# Shaping a nanobody against YybR

The starting design is a 117-residue nanobody that sits on a mostly helical surface of YybR, a putative bacterial helix-turn-helix transcriptional regulator.

Target sequence: MKTAKEGMISSDRHVEVTTPMAEDTVTAMNDGVDEWVANDFAGSCPVRDVLDRIGDKWSVLVILRLGRRTERFRQLLRAVDGISQRMLTVTLRGLERDGLVHREVQPTSPPTVEYSLTPLGQSLLSHITGLATWAVAQEADIKSARQDYDNKHDQA

Starting nanobody: EVQLVESGGGLVQTGGSLRLSCTASGSISDFLFIGWYRQVPGTQYELVAGINNDGRIDYEDSVKGRFTISRDNAKNTLYLQMNSLKPEDTGMYYCAGLDGGVIKFSWGQGTQVTVSS

Predicted complex (target, then binder):
């Protein structure tokens, strides 16, 4: 972040603070919340990885499309509105690396590459549809809350 | 875009039964989620029962044991069997779901259920 670009050469008055590991890592062993915080300081945790995936628009759209059926690359490219070929390639590689998508070369002539959800990917899809269902159910309440906020902050 | 059409609503006395049907203009198996919603007067839309892509079924707590959701993929039809109906079940019932073909939440036009005391 800031140190890579901003910390060039002339920042000699900085008190460079290394995180004191002893105090920050003494969180409760049996508390899943504290464990998540410690893992974030260590740079990776499974909860953050899943939240990053769900927060990636392209990954979600690809998972939704593959939930219906197995697809070829060009089918996905046409189906996911606005995705570039490069972004679809990156997205599929990430999903495959995470074990959510299976890539298979079919023994055709010429060979055909197909993508499908793994069982893990199908499980994640169930939770994504749960969020979509929640959003639909709460739409009116969310709109009312926005209107109340906007009325209080936009009074003339 | 797949259209959903509900039927089977009507007027029924407390303790009675109704069976709702929802017919899809395309393949119902293409839905990543499909279920029944209701709007009870004075409330927001409420998911009553739904079927996920993996076949898992969820029910709203107030209808568990009284309502049964099912689907017939060959007929492209979703059903809701409603037993032991109560006045608080009164509302407009909608078939709705996440259409995997267009990645869009689709709604039917609804069918009225009225449960009289």
């Amino acid at each position: 972040m800031k140190t890579a670009k901003e910390g060039m050469i002339s920042s000699d008055r900085h008190v460079e603070v290394t995180t004191p590991m002893a105090e920050d890592t003494v969180t409760a062993m049996n508390d899943g919340v504290d464990e998540w915080v410690a893992n974030d300081f260590a740079g990776s945790c499974p909860v953050r990885d899943v939240l990053d995936r769900i927060g990636d628009k392209w990954s979600v759209l690809v998972i939704l499309r593959l939930g219906r059926r197995t697809e070829r690359f060009r089918q996905l490219l046409r189906a996911v509105d606005g995705i570039s070929q490069r972004m679809l390639t990156v997205t599929l590689r990430g999903l495959e690396r995470d074990g959510l998508v299976h890539r298979e070369v079919q023994p055709t002539s010429p060979p055909t590459v197909e993508y499908s959800l793994t069982p893990l990917g199908q499980s994640l899809l169930s939770h994504i549809t749960g969020l979509a269902t929640w959003a639909v159910a709460q739409e009116a309440d969310i709109k009312s809350a926005r209107q109340d906020y906007d009325n209080k902050h936009d009074q003339a | 875009e797949v259209q959903l059409v509900e039927s089977g609503g009507g007027l029924v006395q407390t303790g009675g039964s109704l069976r709702l049907s929802c017919t899809a203009s395309g393949s119902i198996s293409d839905f990543l989620f499909i279920g029944w919603y209701r709007q009870v007067p004075g409330t927001q839309y409420e998911l009553v029962a739904g079927i996920n892509n993996d076949g898992r079924i969820d029910y709203e707590d107030s209808v568990k044991g009284r309502f049964t959701i099912s689907r017939d993929n060959a007929k492209n039809t979703l059903y809701l069997q409603m037993n032991s109906l109560k006045p608080e079940d009164t509302g407009m019932y909608y078939c709705a779901g996440l259409d995997g073909g267009v990645i869009k939440f689709s709604w039917g036009q609804g069918t009225q259920v009225t449960v009289s005391s």

All structures here, and every verdict on whether a swap helps binding, are computed rather than measured. Numbering runs sequentially along each chain, not by an antibody scheme.

In the binder's CDR1, D30 rests against target R68, L32 against target L64, G67 and L125, and F33 against target T133. In CDR2, N53 hydrogen-bonds to target Q122 and S126, and D54 also bonds to that serine. In CDR3, the G101 backbone bonds to target R65, while I103 lies against target L64 and R65. F105 and framework W107 both cover target V136.

## The three loops against the helices

Scoring the first step, L32F with I103F, suggests poorer binding. Both original aliphatic side chains touch target L64, and two rigid rings may crowd that spot. The variant cannot be placed reliably, so its contacts are unknown, and the start remains the working design.

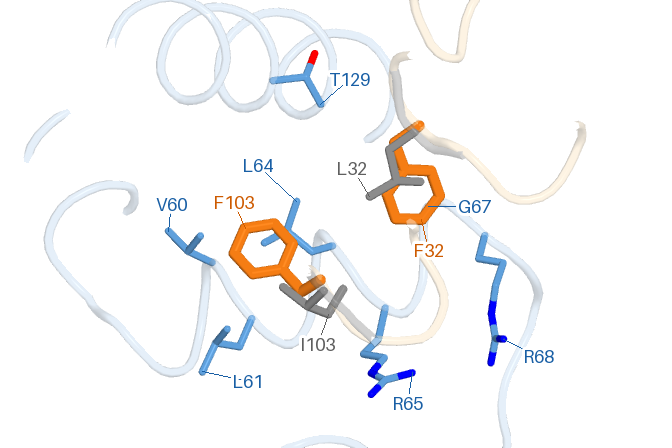
L32F and I103F overlaid on the earlier pose near target L64 and R65, with old side chains gray, new ones orange and target residues blue. Each close-up shows one of several predicted models, with close polar atoms joined by dashes; the text counts only contacts that most of the models share.

Predicted binding by the D30L, D54E and F105T variant trails the working design by far. These swaps alter the partners of target R68, S126 and V136 at once. No dependable complex emerges, and the blame cannot be divided.

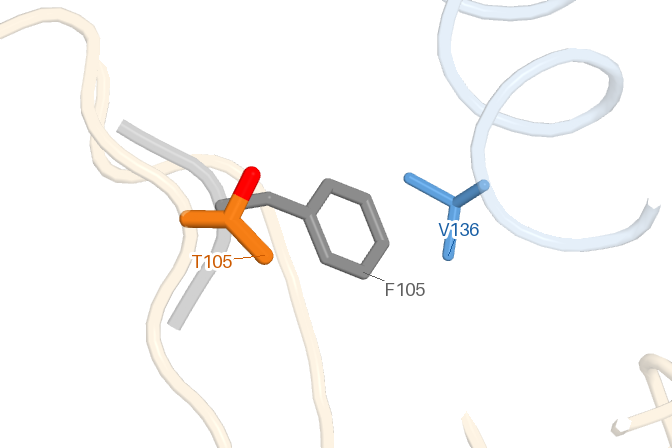
F105T overlaid on the earlier pose beside target V136.

Should L32E, F33T and G101D be adopted, the target is expected to be held much more weakly. The new arrangement is uncertain. Acids might seem suited to the nearby arginines, but L32E puts charge into a hydrophobic contact, F33T removes a ring from target T133, and G101D may strain the backbone that bonds to target R65.

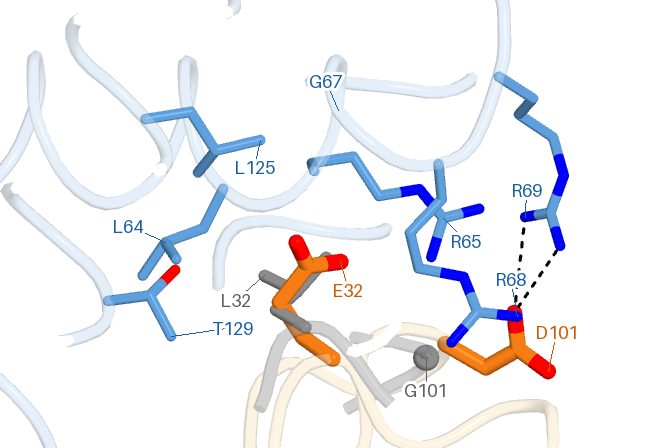
L32E and G101D near target L64, R65, R68 and L125.

Applied to the working design, N53Y with I103Y disfavors modelled binding and leaves the docking unclear. Bulky rings replace both the amide that bonds to target Q122 and S126 and the isoleucine beside target L64. Either could be responsible.

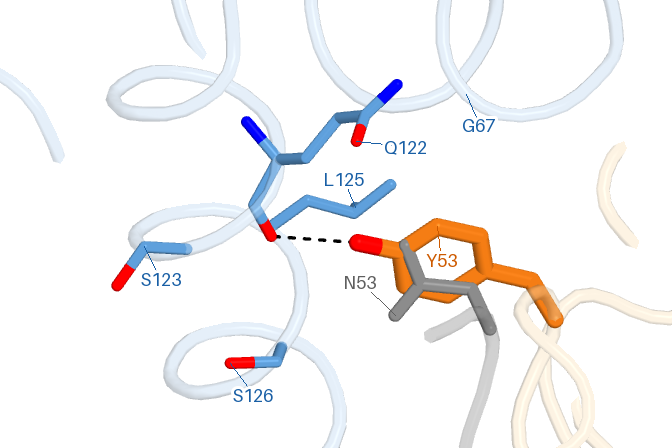
N53Y near target Q122, L125 and S126.

## Around target R65, R68 and R69

Per the model, G100S with V102I probably boosts affinity. G100 only grazes the target, whereas S100 hydrogen-bonds to the backbone of target L64 and R65, leans on target R68 and bonds to target R69. Position 102 just brushes target R65 before and after, so the small, polar serine is the likelier contributor, though it is not tested alone.

CDR1 gains too: the S29 and F31 backbones bond to target R68, and D30 forms a salt bridge with target R69. Both swaps enter the working design.

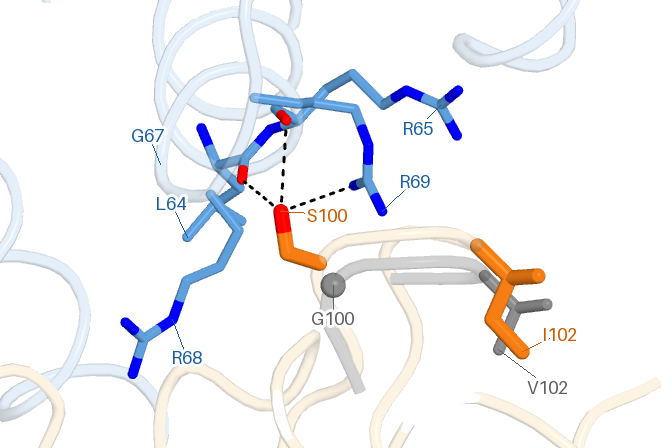
G100S and V102I with target L64, R65, R68 and R69.

For this complex, N53H with I103Q is computed to reduce affinity sharply, leaving no trustworthy placement. In the working design, N53 now bonds to target R68, and I103 nestles against target L64, R65 and V80. A polar glutamine plausibly suits that greasy patch poorly, although the histidine may also cost something.

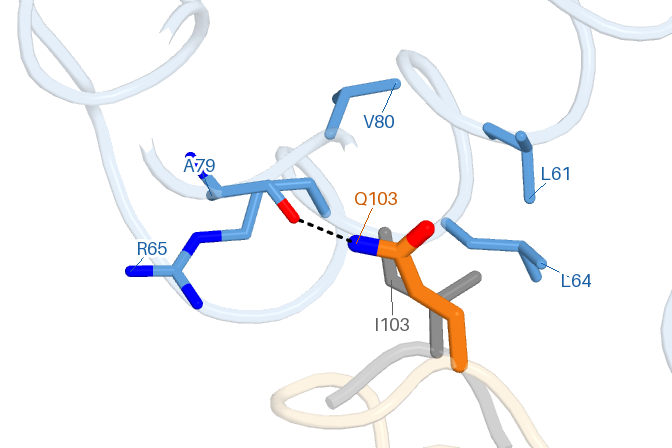
I103Q among target L61, L64, R65 and V80.

Scoring I102A suggests better binding, and the swap is kept. Isoleucine only skims target R65, and alanine makes no lasting contact, so direct contacts do not explain the gain. Binder R71 is no longer close to target R68, which may ease repulsion between their positive charges.

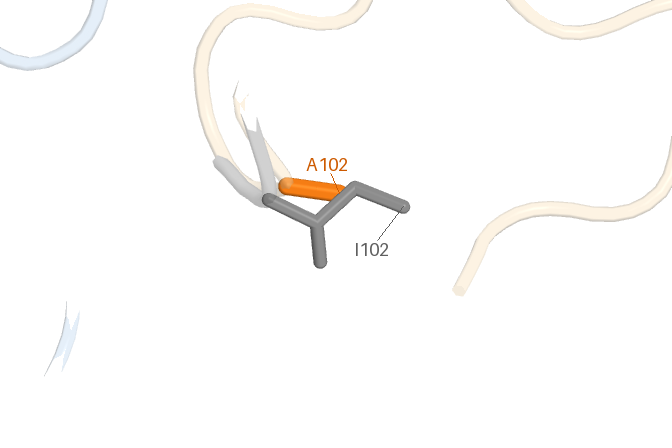
I102A, with no target residue close enough to draw.

## CDR1 and CDR3, from the arginines to target V136

Predicted binding with D30S and F105Y falls far behind the working design, and the variant has no reliable fit. D30S removes the charge that pairs with target R69, while F105Y adds a hydroxyl near hydrophobic target V136. Both could hurt.

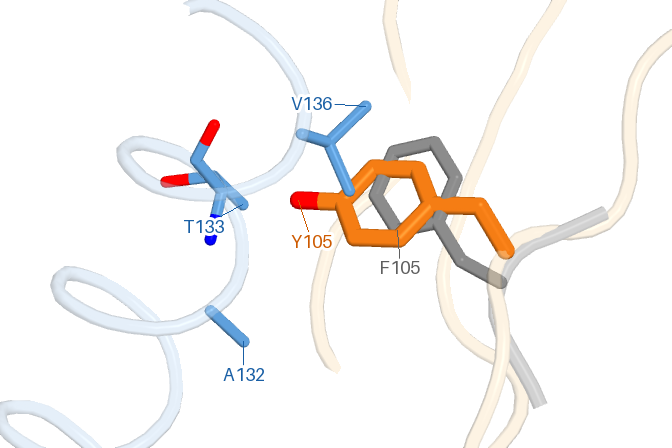
F105Y overlaid on the earlier pose near target A132, T133 and V136.

Should S29V, S100V and G101L be adopted, the model expects a far weaker hold, with no settled geometry. All three original residues hydrogen-bond to the target's arginines. Valine lacks the hydroxyl of S100, and leucine may deny position 101 a backbone shape that glycine allows.

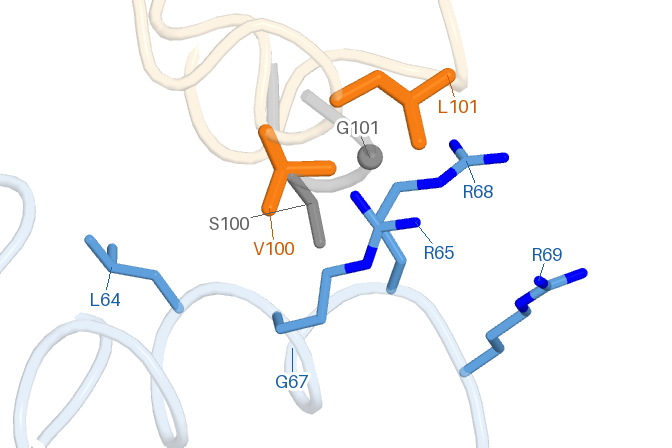
S100V and G101L near target R65, R68 and R69.

Applied alone, S29W is predicted to be roughly binding-neutral. Tryptophan keeps serine's hydrogen bond to target R68, presumably because that bond uses the backbone and asks little of the side chain. The working design retains S29.

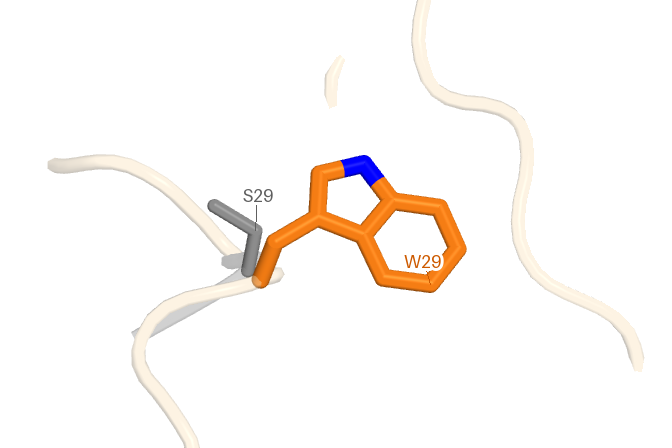
S29W, with no target residue near enough to show.

Per the model, F105Y alone probably lowers affinity. The ring still lies against target V136, so no lost contact explains the drop. The added hydroxyl may be costly in nonpolar surroundings. The loss is milder than with D30S included, hinting that the D30 salt bridge matters.

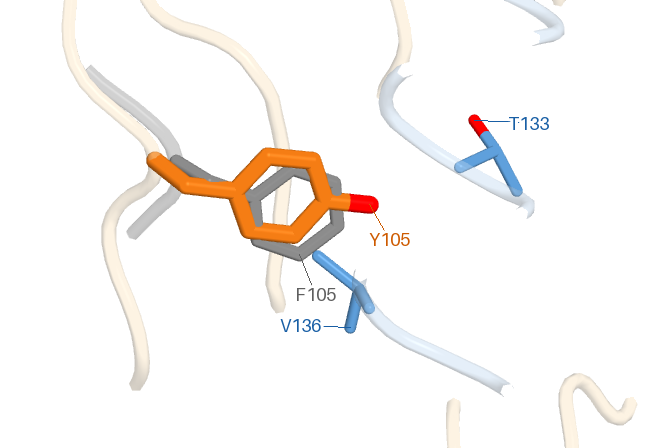
F105Y beside target T133 and V136.

In the modelled complex, F105K is a strongly affinity-reducing swap, and the binder's position becomes uncertain. A flexible, charged lysine is probably a poor substitute for the flat, nonpolar face covering target V136.

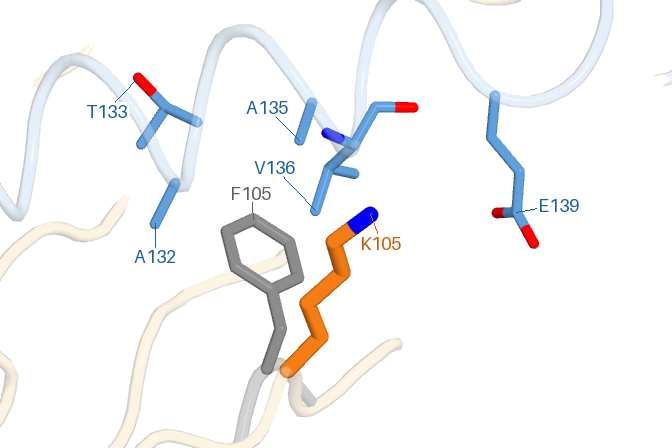
F105K overlaid on the earlier pose near target T133, V136 and E139.

Scoring S100D suggests far poorer binding, without a credible docked structure. Although arginines are close, serine also bonds to the backbone of target L64 and R65. Aspartate is larger and cannot donate a side-chain hydrogen bond, which may outweigh any charge attraction.

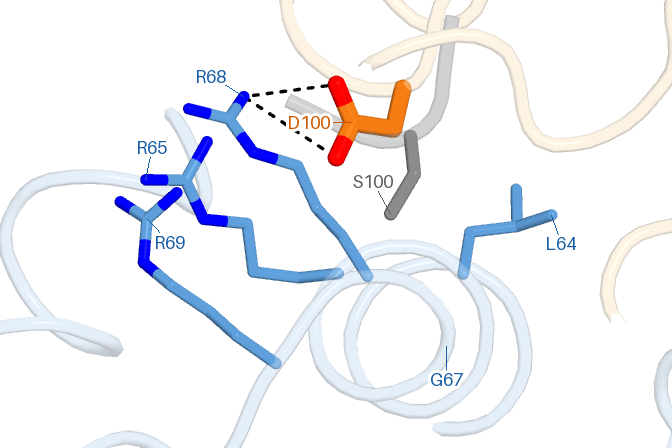
S100D among target L64, R65, R68 and R69.

Computed binding by the F31Y and F105I variant lags far behind the working design, and its contacts cannot be assigned. F31 bonds to target R68 through its backbone, which tyrosine could also do. Suspicion therefore leans toward losing the ring on target V136, though this step does not separate the two.

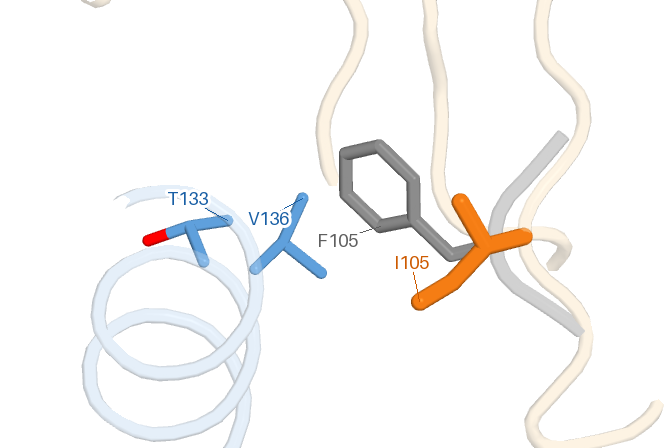
F105I overlaid on the earlier pose beside target T133 and V136.

## The loops around target G67 and R68

Should S29W, N52P and N53Y be adopted, the target is predicted to be held more tightly. N53 bonds to target R68, whereas Y53 bonds to the backbone of target G67 and spreads across target R68, Q122, L125 and S126. W29 keeps its backbone bond and now also rests against target R68. Position 52 has no steady contact either way, though proline may stiffen the loop.

L32 additionally reaches target T129, and the gain comes despite binder R71 again approaching target R68. Y53 offers the most visible explanation, but no variant isolates it. All three swaps are carried forward.

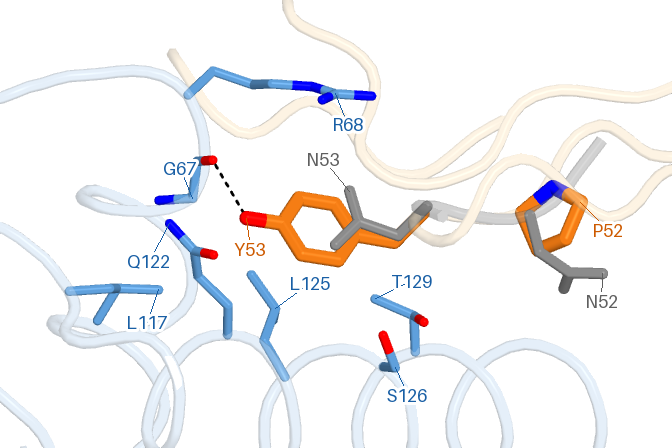
N53Y and N52P with target G67, R68, Q122, L125 and S126.

Applied to this working design, S100H with F105S strongly disfavors predicted binding and gives no convincing arrangement. Histidine may be too large for serine's niche against the target backbone, while serine at 105 gives up the ring on target V136. Neither is kept.

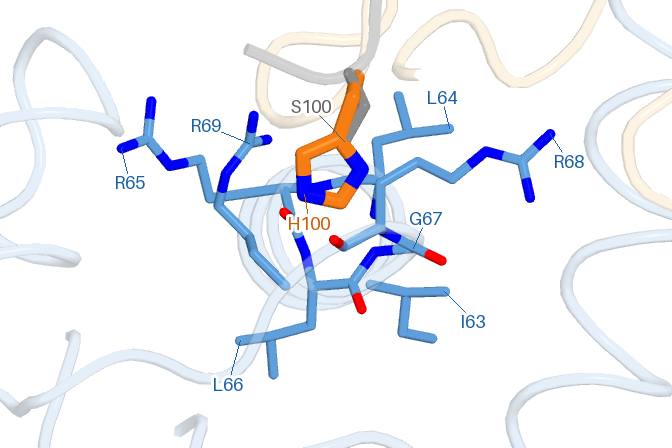
S100H overlaid on the earlier pose near target L64, R65, R68 and R69.

## The whole interface

The best design carries S29W, N52P, N53Y, G100S and V102A, the last reached by way of isoleucine. It is predicted to bind far better than the start, with a confidently modelled interface.

Final nanobody: EVQLVESGGGLVQTGGSLRLSCTASGSIWDFLFIGWYRQVPGTQYELVAGIPYDGRIDYEDSVKGRFTISRDNAKNTLYLQMNSLKPEDTGMYYCAGLDSGAIKFSWGQGTQVTVSS

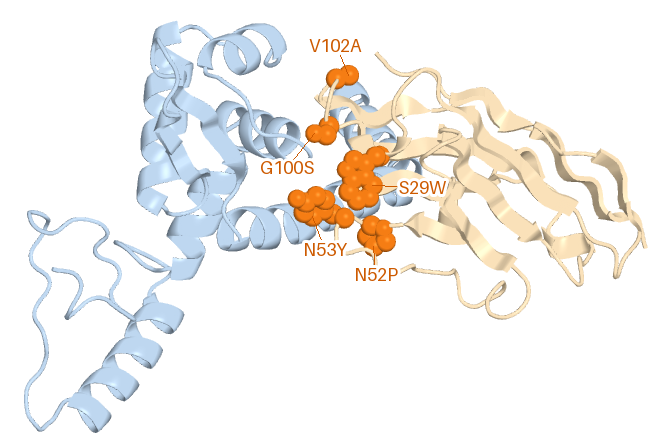
The final complex, with the target pale blue, the binder pale orange and side chains that differ from the start as orange spheres.

The predictions favor a binder that hydrogen-bonds along the target's stretch from L64 to R69 while covering the neighboring helices with nonpolar side chains. The polar half uses a small hydroxyl at 100, an acid at 30, and backbone bonds from 29, 31 and G101. Tyrosine at 53, at least alongside W29 and P52, links that stretch to the helix bearing target L125. At 102, alanine is preferred to isoleucine.

The nonpolar half rests on aliphatic L32 and I103 and aromatic F33, F105 and W107. The clearest things to avoid are aspartate at 100 and tyrosine or lysine at 105, each disfavored alone. Larger residues at 100 and 101, and rings or polar groups at 32 and 103, also look unfavorable, though that evidence comes from combined swaps.